Student: What is the target, and where does the binder sit on it?

Tutor: It is a head-to-tail stopper protein, or possibly one domain of it. The site combines a largely nonpolar strand surface with neighbouring loops that carry several phenylalanines.

Student: Here is the target sequence: MTAPSFPTPFVIAHEAFIPDAQNAHGDLVDKWAPASARSVYGAGPAMSNEPKLVGQDRVIVDVVLLVPPDQPYGPRDRVTLAGNVFECVGYPESTEFNPFGKHFGAVVNLRRVEG

And here is the starting design, a 94-residue minibinder: SPHFGFEFHENKKVGLSQKEQSDAILFAVDIFQDIAEENPDVDDPDEIFRLVMKRIEKEISGFSKDERKKYLKVQRAAVREMAKSYIKEKRANQ

Co-folded model of the target and the binder:
């Protein structure tokens, strides 16, 4: 039994991005793994209006997702939250160096995807 | 185990960076989990809010007065949302 120490009501759908996927003709296509449900700590609007750097691109973050430390997220992963689709901006930000002295999760930055 | 998730709201004027706010909120999550597990019979969001905030205030008592004021502003808002979500979910599972 893997009942979370933190609650299930804030459930998102996660789709891992598959880099370099190809169709039957060998053309590169954007592809995501099938969605799976994940229980996360919470979500809210971005707390800063400063763009994040992703490579040489400047990306505005719309939503911050607070996740347990053992959930993997990667760039361009898709997250569906309350019926809206978002894309992960970079890798999760660690809480390793924080003034409270514990490691209790990570921050996943999300950008809204039109659709 | 307690079941909750929450929506939190941006505080643009608290004088903390995004990382500092996120760290403060995640610490509050940790404390909330402990309080909820220790008090499974509480069914009042105001009561659980008070218990959580009392514990947080104790845990951060070593910070400067200015730091405590900033962290608590963010943490009170987040814990209020956690408490609402937690009690709502608890009642839905009865």
């Amino acid at each position: 039994m893997t009942a979370p120490s933190f609650p299930t009501p804030f459930v998102i759908a996660h789709e891992a991005f598959i880099p370099d996927a190809q169709n039957a003709h060998g053309d590169l296509v954007d592809k995501w793994a099938p969605a799976s449900a994940r229980s996360v700590y919470g979500a809210g609007p971005a707390m800063s209006n400063e763009p994040k750097l992703v490579g040489q691109d400047r990306v505005i973050v719309d939503v911050v997702l607070l996740v347990p430390p053992d959930q993997p997220y990667g760039p361009r992963d898709r997250v569906t939250l309350a019926g809206n689709v978002f894309e992960c901006v970079g890798y999760p930000e660690s809480t390793e160096f924080n003034p409270f002295g514990k490691h209790f999760g990570a921050v996943v930055n999300l950008r809204r995807v039109e659709g | 185990s307690p079941h909750f998730g929450f929506e939190f709201h941006e505080n643009k004027k608290v004088g903390l960076s995004q990382k500092e706010q996120s760290d403060a909120i995640l610490f509050a999550v940790d404390i909330f989990q402990d309080i909820a597990e220790e008090n499974p019979d509480v069914d009042d969001p105001d009561e659980i809010f008070r218990l959580v905030m009392k514990r947080i205030e104790k845990e951060i008592s070593g910070f400067s007065k200015d730091e405590r004021k900033k962290y608590l502003k963010v943490q009170r808002a987040a814990v209020r949302e956690m408490a609402k979500s937690y009690i709502k979910e608890k009642r839905a599972n009865q």

How do they meet?

Tutor: A binder loop carrying Phe6 and Phe8 forms backbone hydrogen bonds with the target strand at Tyr41 and Ala43. The binder's first helix lays Ile25 and Leu26 against target Leu66, while binder Ala24, Phe27, Ile60, Phe63 and Tyr71 surround target Phe100. All structures and effects here come from comparing computed predictions, not from measurements.

Student: What do the binder changes F6Y and E7Y do to complex formation?

Tutor: They are predicted to leave it about the same. Binder Phe6 packs against target Phe6, Tyr41 and Gly42, whereas the tyrosine only grazes target Ala43, and binder Tyr7 finds no steady partner. The lost contacts don't explain the level result. The starting design remains the current lead.

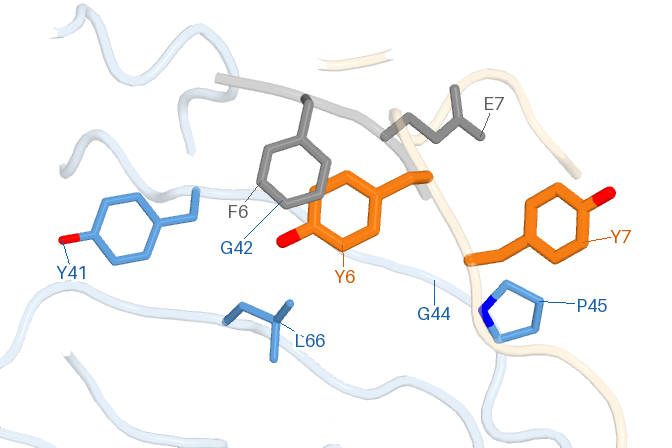
F6Y and E7Y, with the old binder overlaid on the new pose, old side chains gray, new ones orange, and target residues including Tyr41, Gly42 and Leu66 blue. Here and below, any dashes link polar atoms that lie close in one sampled model; the description keeps to bonds found in a majority of the models.

Student: Could F4Y with F8L boost binding?

Tutor: No, predicted binding stays level, so neither is kept. Binder position 4 remains peripheral. Binder Leu8 preserves the phenylalanine's backbone bond to target Ala43 and its packing with Met47, Val64 and Leu66, suggesting that a ring is not essential there.

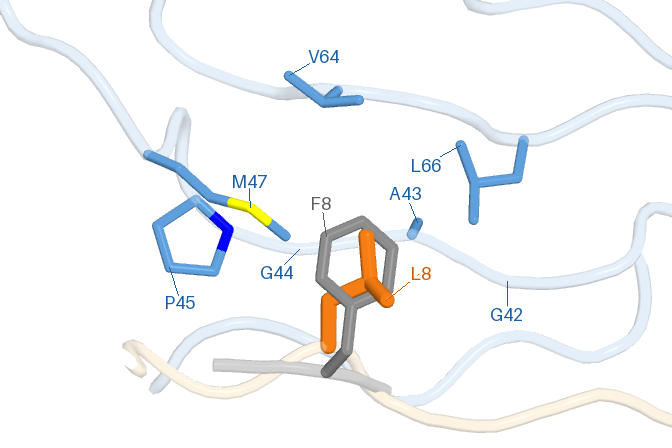
F8L beside target Ala43, Met47, Val64 and Leu66.

Student: How does the mutant with E7I and K90M compare with the current lead?

Tutor: It is predicted to bind more tightly and becomes the current lead. Neither new side chain touches the target steadily. Binder Gln18 gains a hydrogen bond to the backbone of target Met47, but the contacts don't reveal which change helps.

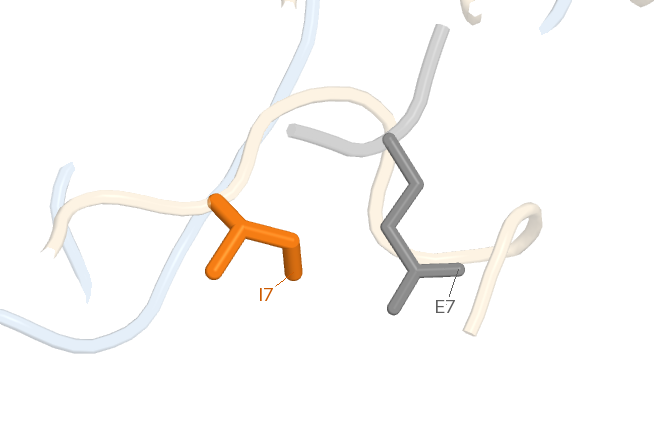
E7I, with the old binder overlaid on the new pose and no target residue near enough to draw.

Student: What is the outcome of Q18F with D23M?

Tutor: Complex formation is predicted to be strongly disfavoured. In the current lead, Gln18 bonds to target Met47, and Asp23 rests against target Asn98 and Phe100. The mutant cannot be placed reliably, so its contacts are unknown, and either change could be responsible.

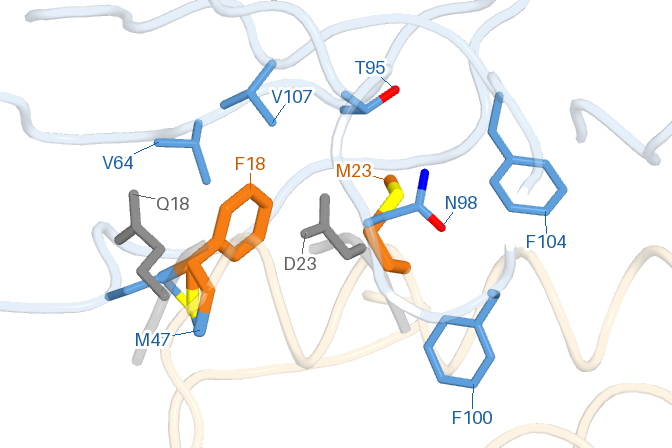
Q18F and D23M with target Met47, Val64, Asn98 and Phe100.

Student: Could L26F and E89Y strengthen binding?

Tutor: No, it is expected to stay level, and both are dropped. Binder Phe26 keeps the leucine's contacts with target Tyr41, Leu66 and Thr95 and adds Phe104, Gly105 and Ala106. Binder Tyr89 settles against target Pro7. Touching more residues does not necessarily improve a design.

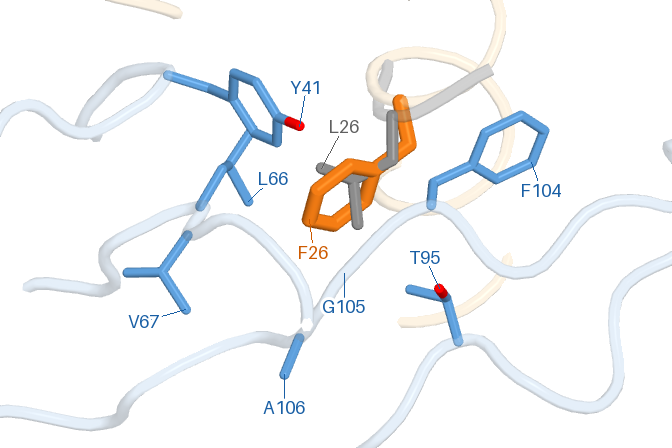
L26F among target Tyr41, Leu66, Thr95 and Phe104.

Student: How does the mutant carrying D23Y and R91K bind?

Tutor: Its modelled binding is tighter, and both changes carry forward. Binder Tyr23 keeps the aspartate's contacts with target Asn98 and Phe100 and extends to Thr95 and Pro99. A broad ring plausibly suits this loop better than a short, charged group. Binder position 91 has no steady contact before or after, making tyrosine the likelier contributor, although it is not isolated.

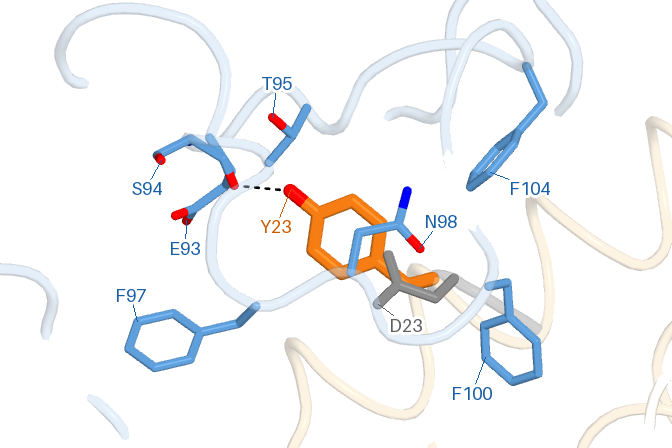
D23Y beside target Thr95, Asn98 and Phe100.

Student: What does V29T do to complex formation?

Tutor: It is predicted to disfavour it. Binder Val29 touches target Phe6 and Tyr41, while threonine retains only Tyr41. The two side chains are similar in shape, so the cost probably comes from putting a hydroxyl where a methyl suits the aromatic neighbours.

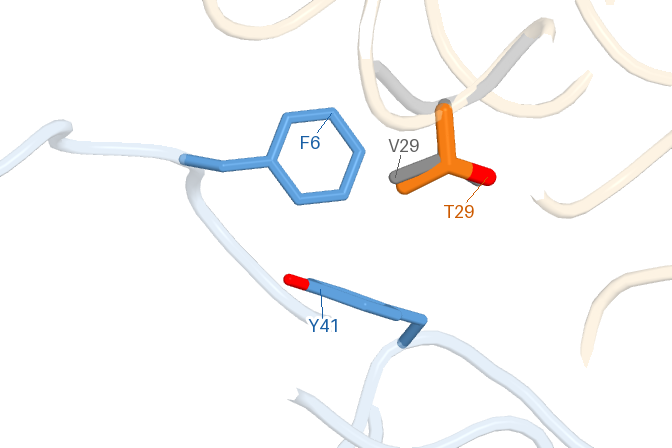
V29T next to target Phe6 and Tyr41.

Student: Could Y23N with Y71F improve affinity?

Tutor: No, predicted affinity falls. Binder Asn23 still meets target Asn98 and Phe100 but gives up Thr95 and Pro99, while either ring at binder position 71 touches target Phe100. That points toward the smaller residue at 23, without clearing Y71F.

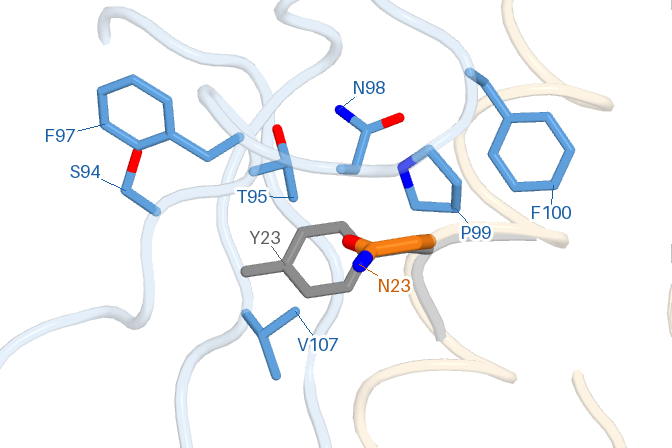
Y23N with target Thr95, Asn98, Pro99 and Phe100.

Student: How does Q18F alone compare with the current lead?

Tutor: It is predicted to bind far more weakly, with no dependable bound arrangement. Binder Gln18 lies against target Ala46 and Met47 and hydrogen-bonds to the latter's backbone. A phenylalanine side chain cannot make that bond and may be too bulky. This change could also account for the earlier loss alongside D23M.

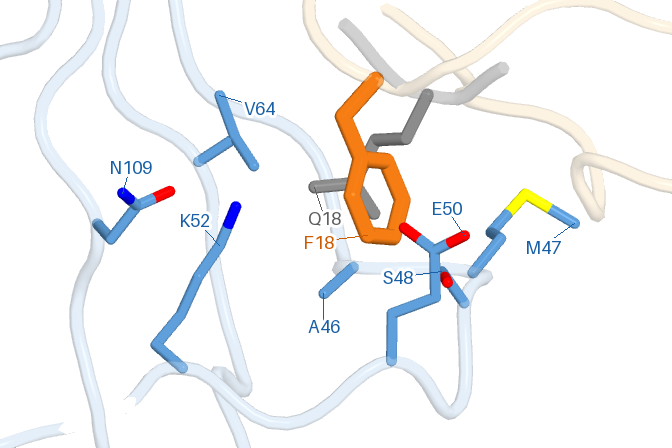
Q18F near target Ala46, Met47 and Ser48.

Student: What effect does Q33K have on the complex?

Tutor: Its formation is predicted to be essentially unaffected. Binder Lys33 keeps the glutamine's contact with target Phe6 and adds a hydrogen bond to target Tyr41. That bond may merely replace one with water, and the change is not kept.

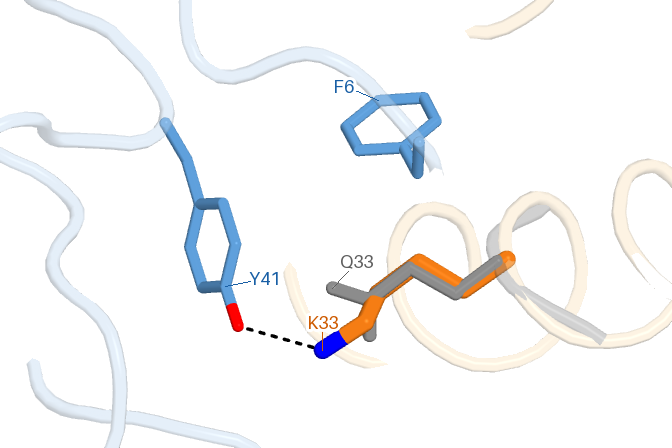
Q33K beside target Phe6 and Tyr41.

Student: Might A24E boost binding?

Tutor: No, it is expected to reduce it. Binder position 24 still touches target Phe100, but binder Tyr71 loses that ring, and binder Leu26 loses target Gly105. A larger, charged side chain probably disturbs the nonpolar enclosure around the target's phenylalanine.

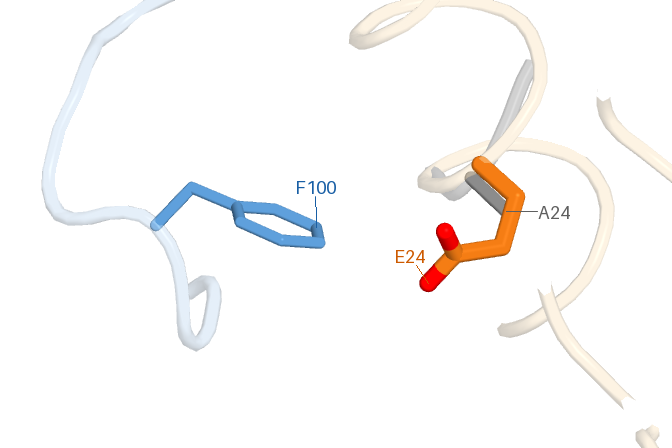
A24E next to target Phe100.

Student: How does the K19R mutant bind?

Tutor: About as well as the current lead, by prediction, so lysine stays. Binder Lys19 only brushes target Glu93, whereas arginine forms a salt bridge with it and leans on target Phe97. The cost of removing water from those charges may offset their attraction.

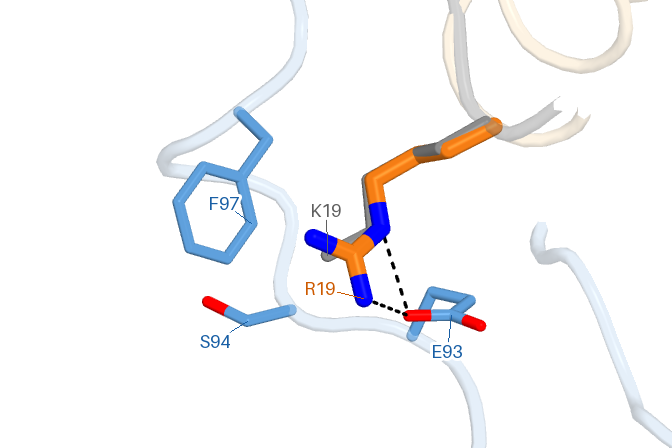
K19R with target Glu93, Ser94 and Phe97.

Student: What happens with S22I and D30M?

Tutor: Complex formation is predicted to be strongly disfavoured. Binder Ser22 lightly touches target Val64, Leu66 and Val107, and binder Asp30 meets target Phe104. Those nonpolar neighbours look inviting, yet the mutant has no trustworthy placement. Isoleucine may crowd the helix against the strands, but the two changes cannot be separated.

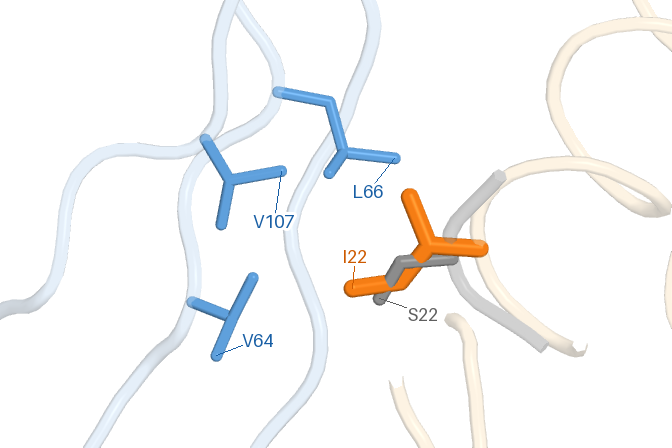
S22I facing target Val64, Leu66 and Val107.

Student: Could Q33L and E89Q raise affinity?

Tutor: No, computed affinity stays level. Binder Leu33 adds target Pro4 and Ser5 to the existing Phe6 contact, and binder Gln89 adds target Thr8 to Pro7. Extra contact with this end of the target chain seems to offer little, and neither change is kept.

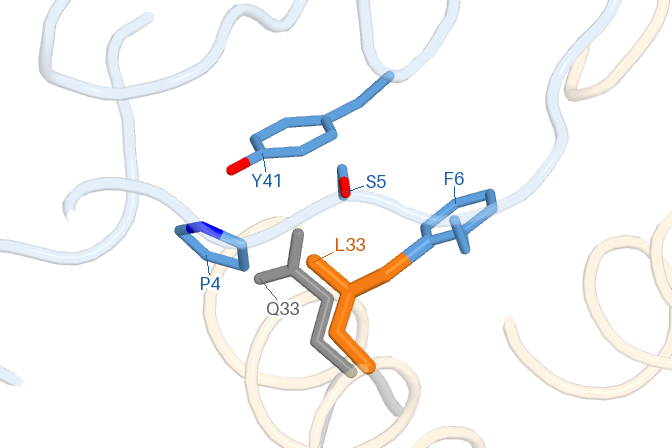
Q33L beside target Pro4, Ser5, Phe6 and Tyr41.

Student: How does the mutant with Y23E and L26F compare?

Tutor: It is predicted to bind more weakly. Binder Glu23 loses the tyrosine's contact with target Pro99, while binder Phe26 adds target Thr95. The binder also shifts, rearranging its loop contacts along the target strand. Since L26F appears in an earlier level mutant, glutamate is the likelier cause, though the shift leaves doubt.

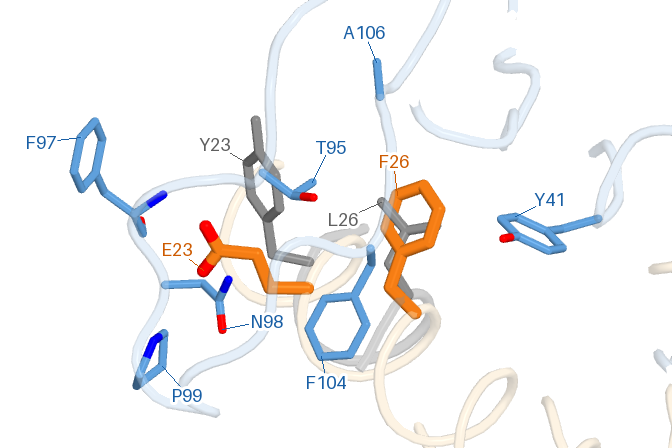
Y23E and L26F among target Tyr41, Thr95, Pro99 and Phe104.

Student: What does E10F do to complex formation?

Tutor: It is predicted to favour it strongly, and this mutant becomes the current lead. Binder Glu10 hardly reaches target Met47, whereas phenylalanine nestles against target Pro45, Ala46, Met47 and Val64. The ring probably covers a nonpolar patch that a carboxylate suits poorly. The binder loop also adjusts, with its Phe8 regaining a backbone hydrogen bond to target Ala43.

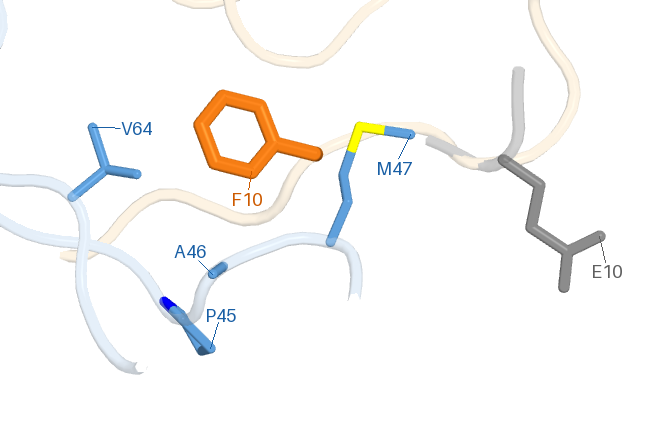
E10F with target Pro45, Ala46, Met47 and Val64, the old binder overlaid on the new pose.

Student: Could F10V with Y23Q boost binding?

Tutor: No, predicted binding drops sharply. Of the phenylalanine's partners, binder Val10 retains only target Met47. Binder Gln23 keeps target Asn98 but loses Phe100, Val107 and the hydrogen bond that tyrosine now makes to the backbone of target Ser94. Both missing rings plausibly matter, in unknown proportions.

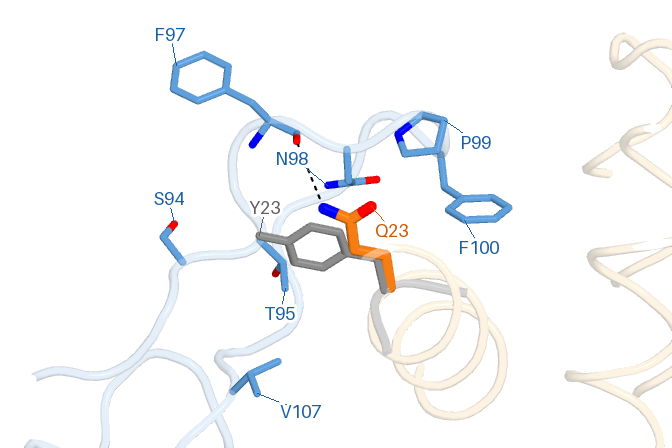
Y23Q near target Ser94, Asn98, Phe100 and Val107.

Student: How does E89Q alone compare with the current lead?

Tutor: It is expected to bind much the same and is not kept. Binder Glu89 skims target Pro7, while glutamine rests on target Pro9. This fits the other level results involving this position, which seems peripheral.

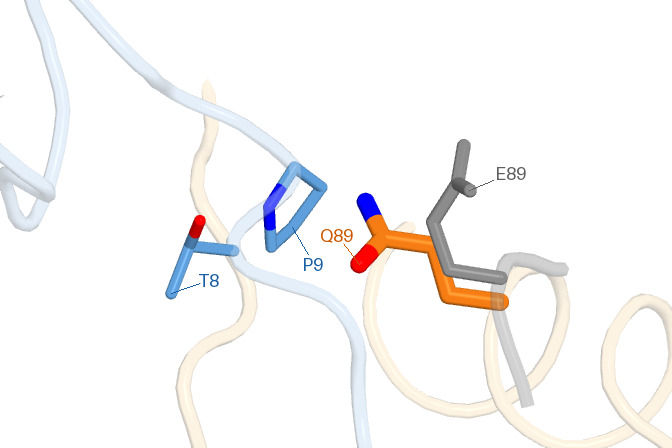
E89Q beside target Thr8 and Pro9.

Student: Which design is best overall?

Tutor: The one carrying E7I, E10F, D23Y, K90M and R91K. It is predicted to bind far better than the start, with a confidently modelled interface. Its sequence is: SPHFGFIFHFNKKVGLSQKEQSYAILFAVDIFQDIAEENPDVDDPDEIFRLVMKRIEKEISGFSKDERKKYLKVQRAAVREMAKSYIKEMKANQ

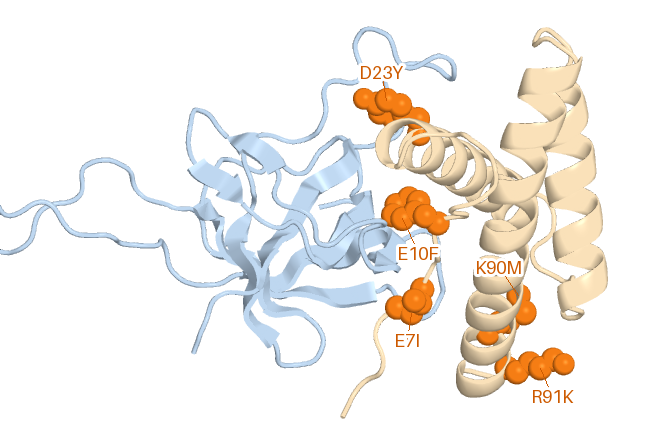
The whole final complex, with the target pale blue, the binder pale orange and side chains differing from the start as orange spheres.

Student: So what does this target want from a binder?

Tutor: The predictions favour a binder loop that pairs its backbone with target Ala43 and lays nonpolar side chains alongside. Binder position 8 appears to accept leucine or phenylalanine, and the clearest single gain is phenylalanine at 10, covering target Pro45, Met47 and Val64.

On the binder's first helix, they favour glutamine at 18 for the backbone of target Met47, a hydrophobic residue at 26 over target Leu66, and valine at 29 against target Tyr41. Tyrosine looks preferable at 23, although that evidence always involves paired changes. Around target Phe100, they favour a small binder Ala24 within the enclosure formed by Phe27, Ile60, Phe63 and Tyr71.

They argue against phenylalanine at binder position 18, glutamate at 24, threonine at 29, smaller polar or acidic replacements at 23, and S22I combined with D30M. Extra contacts from binder positions 19, 33 and 89 bring no clear predicted benefit.